The target is a porin domain-containing protein from Pseudomonadota.

Target sequence: MSSKTKYLSAVITAALLVPSMSYAQSNFSYDFFDVGVSSTTGDDDSFTSLDANASMEINNDHYLTATIQTDIASGVTSNEIGVGIGAYKSSSEDTDYYSRAGIKHGKENGSSQQTLNVGFGARYQMSDTVELKGGIDVLFSTAEESSGVAGHIAAMYKIDDKIQVGGSVTTDGDTAETRIFTRVSTL

Starting minibinder: DERKEIGIKAYKAIAEEIIEDLEEKLEENDDDDDNKFILKIAKKMVEFVDSGDFNEFFELLLQ

Every structure and outcome here is a computed prediction, and none has been confirmed by experiment.

## Design 1: Position 4

We begin with Lys4→Ile in the binder's first helix, and it comes out about level with the start. A charged side chain becomes hydrophobic, but neither design is placed on the target reliably, so we have no contacts to compare. The start remains our reference, the best design so far.

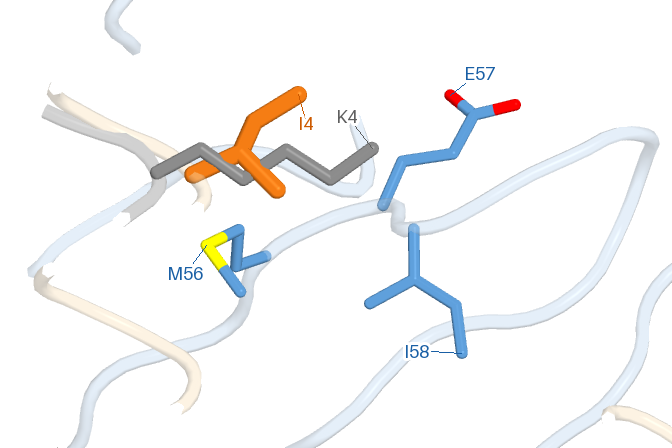
Lys4→Ile near target Met56, Glu57 and Ile58, with the old side chain gray, the new one orange and target residues blue. These views use one predicted model apiece and draw its polar contacts as dashes; the text goes by what most predictions agree on, which may be fewer bonds.

## Design 2: Position 61

Next is Leu61→Trp in the third helix, which comes out behind in the prediction. Tryptophan is much bulkier than leucine, but with both poses uncertain, we cannot say whether size is the cause. Leucine stays.

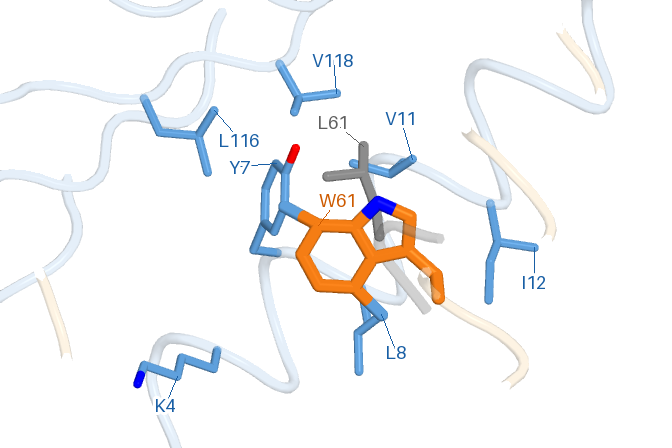
Leu61→Trp with target residues including Leu8, Ile12 and Leu116.

## Design 3: Position 34

Asp34→Asn, in the second helix, puts the design far ahead. We now have a credible pose, in which the new amide hydrogen-bonds to the backbone of target Ser141. Asparagine is about the size of aspartate but is neutral and can donate hydrogen bonds, which may suit a spot near the target's acidic Glu144 and Glu145. This becomes the reference.

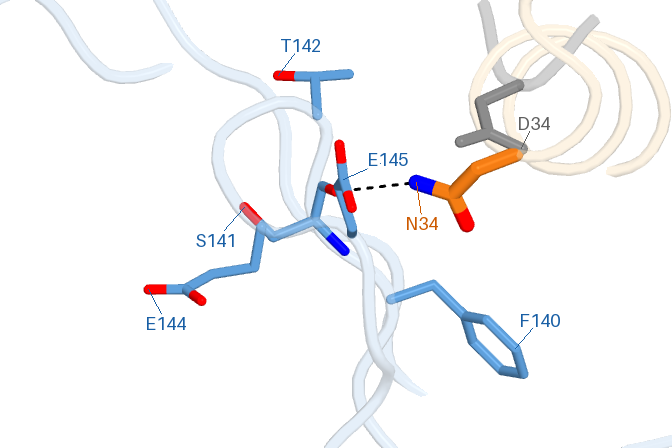
Asp34→Asn beside target Phe140, Ser141, Thr142, Glu144 and Glu145.

## Design 4: Positions 4 and 21

With Lys4→Ile/Asp21→Glu, the design comes out ahead in the prediction. Binder Ile4 rests against target Ile58, as the lysine did. Binder Glu21 keeps the contact with target His105 but lacks aspartate's hydrogen bonds to Ser112 and Gln114, while binder Lys25 gains contact with target Thr142. These contacts offer no clear explanation, and neither edit can take the credit alone. We carry both forward.

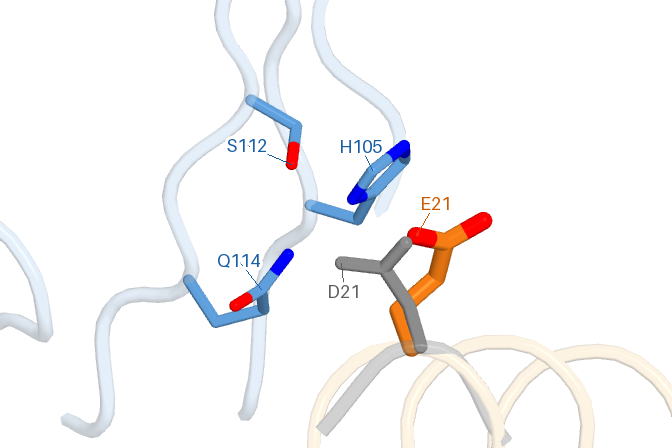
Asp21→Glu with target His105, Ser112 and Gln114.

## Design 5: Positions 11 and 18

Tyr11→Val/Ile18→Val, both in the first helix, moves ahead of the reference. Binder Val11 still meets target Leu64 and Val83, giving up Gly84 and Ile85. Binder Val18 keeps target Ile103 and trades Lys104 and His105 for Gln114.

Nearby, binder Glu17 now reaches target His105, and binder Glu21 touches target Gln114 and hydrogen-bonds to Ser112, though a few other contacts lapse. Perhaps the smaller side chains together let the helix settle better on the target's strands. Both valines join the reference.

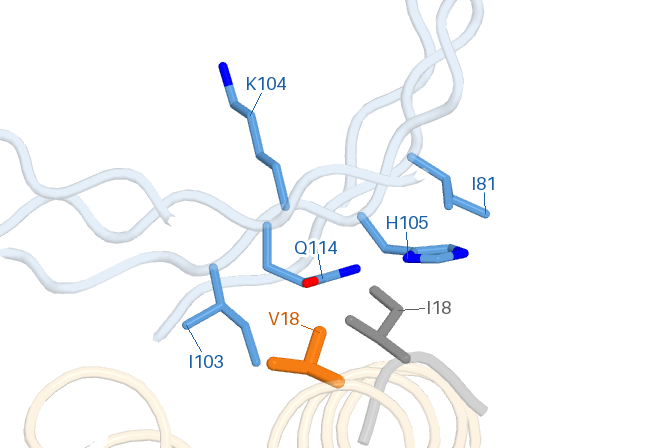
Ile18→Val among target residues including Ile103, His105 and Gln114.

## Design 6: Position 15

Ala15→Met lands far behind in the prediction. The alanine only grazes target Val83 and Ile103. Methionine sits against Val83, but the binder's Ile14, Glu17 and Glu21 lose their respective contacts with target Ile81, His105 and Gln114. Despite gains elsewhere, the longer side chain probably props this helix away from the surface. We keep alanine.

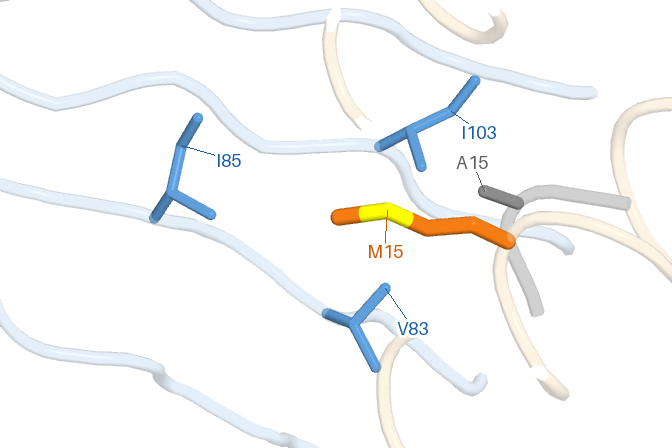
Ala15→Met facing target Val83, Ile85 and Ile103.

## Design 7: Positions 34 and 42

The pair Asn34→Tyr/Ala42→Met comes out far behind, and the pose becomes uncertain. In the reference, binder Asn34 touches target Phe140 and bonds to the Ser141 backbone, while binder Ala42 just brushes target Ile103. Either larger side chain might crowd the second helix, but we cannot separate their effects. Neither is kept.

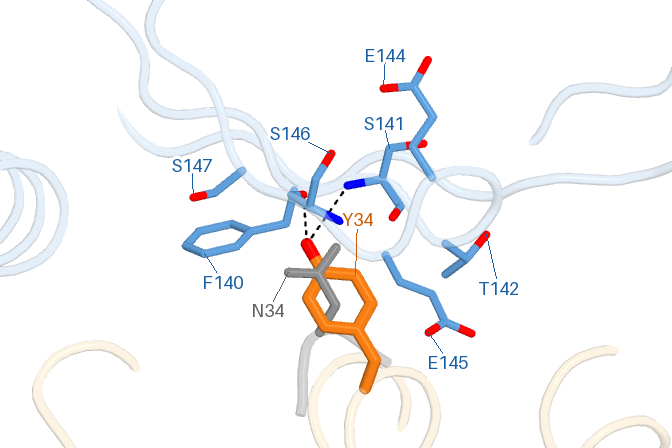
Asn34→Tyr beside target residues including Phe140, Ser141 and Thr142.

## Design 8: Positions 14 and 37

For Ile14→Val/Phe37→Pro, the prediction puts the design far behind. Binder Val14 retains both target partners, Ile81 and Val83. At binder position 37, phenylalanine spans target Leu8, Leu116 and Phe140, whereas proline reaches only Phe140. Proline also tends to disrupt helices, making it the likelier cause, though it is not tested alone. The reference stands.

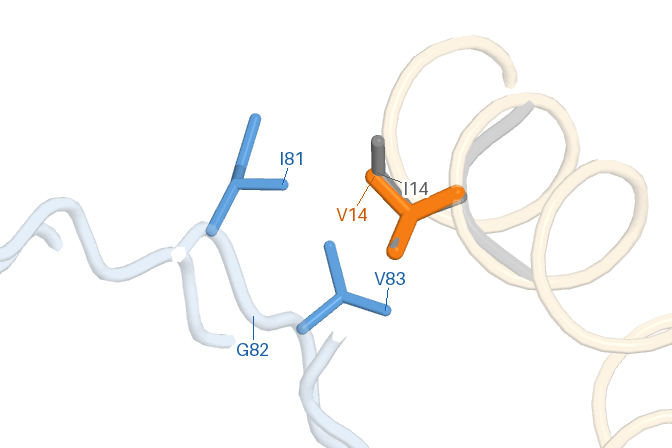
Ile14→Val over target Ile81, Gly82 and Val83.

## Design 9: Position 25

Lys25→Asn leaves the design far behind the reference. Lysine lies against target Thr142, while the shorter asparagine only skims Gln114. Binder Glu17 also loses target His105, and distant binder Phe54 shifts from target Ile58 and Asn59 toward His62, Ile85 and Gly86. Lysine's reach or charge may help keep the whole binder in register, and it stays.

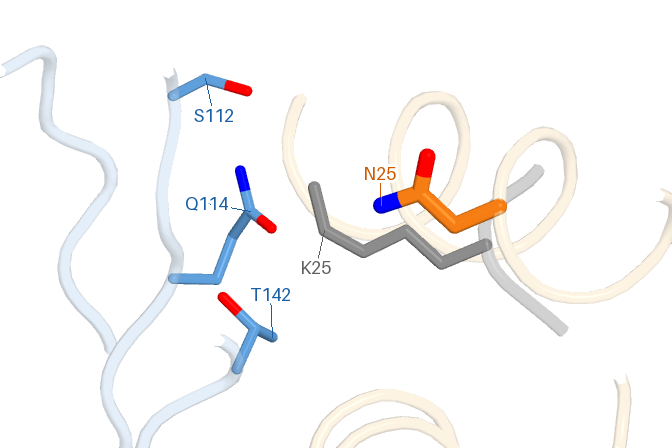
Lys25→Asn with target Ser112, Gln114 and Thr142.

## Design 10: Positions 34 and 35

Now take Asn34→Lys/Asn35→Ala, which falls far behind in the prediction. Binder Lys34 hydrogen-bonds to the backbone of target Glu144 and Glu145, replacing asparagine's contacts with Phe140 and Ser141. Binder Ala35 hardly reaches target Thr142, where its predecessor rested. New hydrogen bonds apparently do not make up for the lost fit, and both edits are dropped.

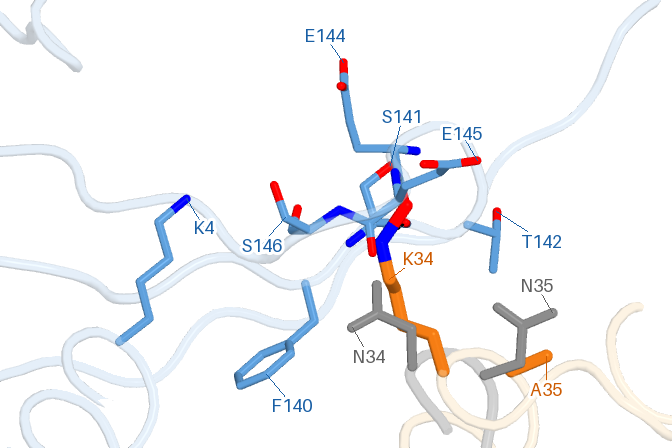
Asn34→Lys/Asn35→Ala near target Phe140, Ser141, Thr142, Glu144 and Glu145.

## Design 11: Positions 21 and 54

Glu21→Tyr/Phe54→Tyr comes out far behind, with no dependable pose. In the reference, binder Glu21 contacts target His105 and Gln114 and hydrogen-bonds to Ser112. Binder Phe54, in a loop, leans on target Ile58 and makes a backbone hydrogen bond to Asn59. Replacing a flexible acid with a ring is the more drastic change, but this pair alone cannot assign the blame. The reference is unchanged.

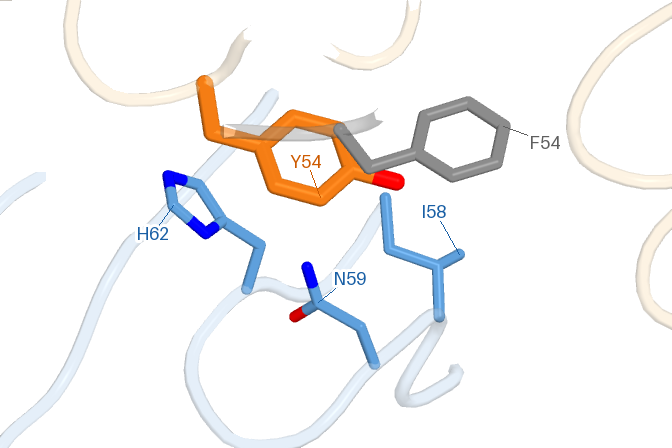
Phe54→Tyr, laid onto the earlier design's pose, with target Ile58, Asn59 and His62.

## Design 12: Position 54

On its own, Phe54→Tyr comes out ahead in the prediction. Tyrosine preserves the contact with target Ile58 and the backbone bond to Asn59, and binder Lys25 regains a hydrogen bond to the backbone of target Ser112. The local contacts do not explain the gain. The result does point to Glu21→Tyr as the likely problem in the previous design. Tyr54 enters the reference.

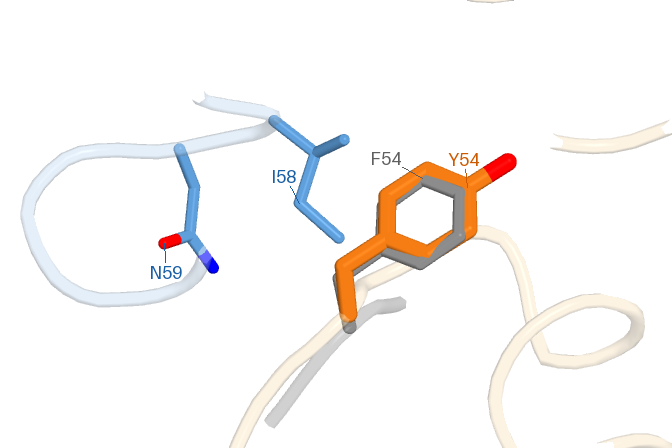
Phe54→Tyr beside target Ile58 and Asn59.

## Design 13: Position 20

Glu20→Ala finishes roughly even with the reference. Neither side chain makes a consistent contact with the target, which probably explains why removing the charge matters so little. Glutamate stays.

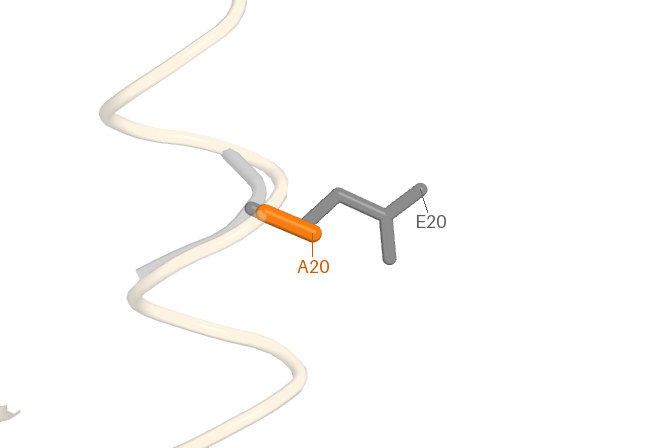
Glu20→Ala, with no target residue close enough to draw.

## Design 14: Positions 35 and 41

With Asn35→Asp/Ile41→Leu, we end up far behind in the prediction. Binder Leu41 keeps target Leu116 and adds Ile103, but binder Asp35 nearly loses target Thr142. Binder Glu21, Lys25 and Met45 each lose a contact too. A negative charge near the target's acidic loop could be responsible, as could leucine's different branching. Neither edit goes forward.

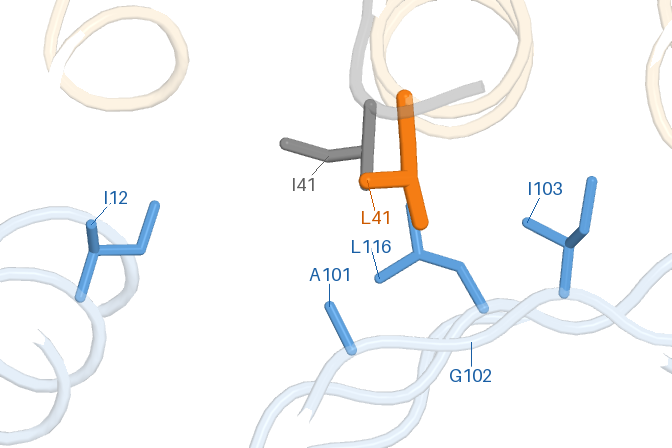
Ile41→Leu among target residues including Ile12, Ile103 and Leu116.

## Design 15: Positions 3 and 7

Arg3→Asn/Gly7→Met comes out about level. Glycine scarcely touches target Met56 and Leu64, whereas methionine lies against both, plus Ala54, Thr65 and Ala66. Meanwhile, binder position 3 exchanges a salt bridge with target Asp31 for contact with Met56. The added packing and lost charge pair may cancel, and we keep the reference.

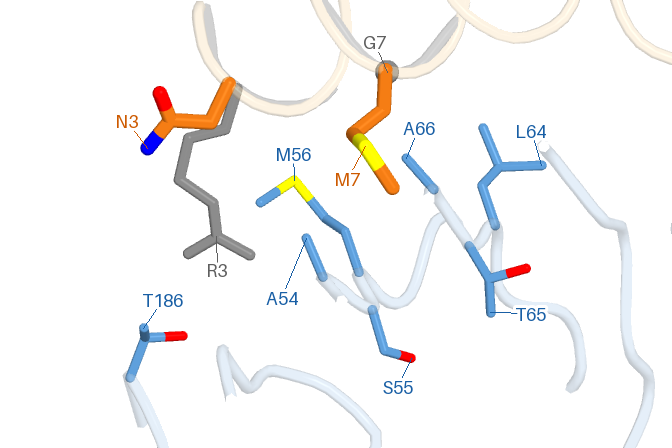
Arg3→Asn/Gly7→Met with target residues including Ala54, Met56, Leu64 and Ala66.

## The overall result

The best is design 12, far ahead of the start and with a confidently predicted interface. It carries Lys4→Ile/Tyr11→Val/Ile18→Val/Asp21→Glu/Asp34→Asn/Phe54→Tyr.

Final sequence: DERIEIGIKAVKAIAEEVIEELEEKLEENDDDDNNKFILKIAKKMVEFVDSGDYNEFFELLLQ

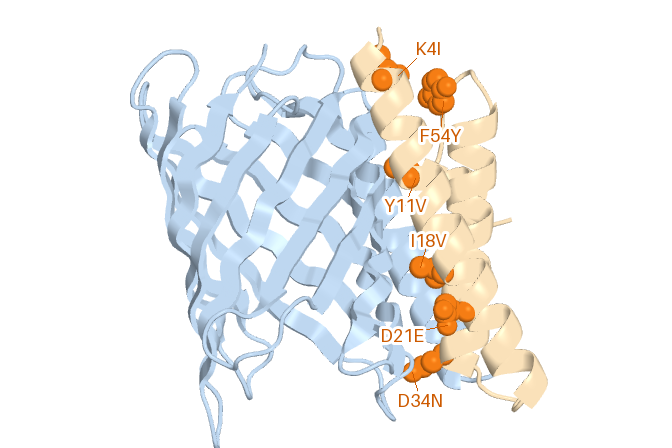
The final complex, with the target pale blue, the binder pale orange and side chains that differ from the start as orange spheres.

So what does this target want? The predictions favor compact hydrophobic side chains where the first helix crosses its strands: binder Val11, Ile14 and Val18 cover target Leu64, Ile81, Val83 and Ile103, with a small alanine at binder position 15. Larger hydrophobic groups serve on the other helices. Binder Phe37, Ile38 and Ile41 gather around target Leu116; binder Met45, Phe48 and Phe57 share target Ile85; and binder Phe58, Leu61 and Leu62 cover target Ile12 and Leu16.

Around that core, the favored design has polar partners: binder Arg3 for target Asp31, binder Glu17 and Glu21 for target His105, and binder Lys25 and Asn35 for target Thr142, with Glu21 and Lys25 also bonding to target Ser112. Tyrosine is preferred to phenylalanine at binder position 54, against target Ile58. Neutral asparagine is favored at binder position 34, although it is not among the final model's steady contacts.

The predictions argue against methionine at binder position 15 and shortening Lys25 to asparagine. Less directly, from paired edits, they also discourage tyrosine at 21, proline at 37 and replacing the asparagines at 34 and 35.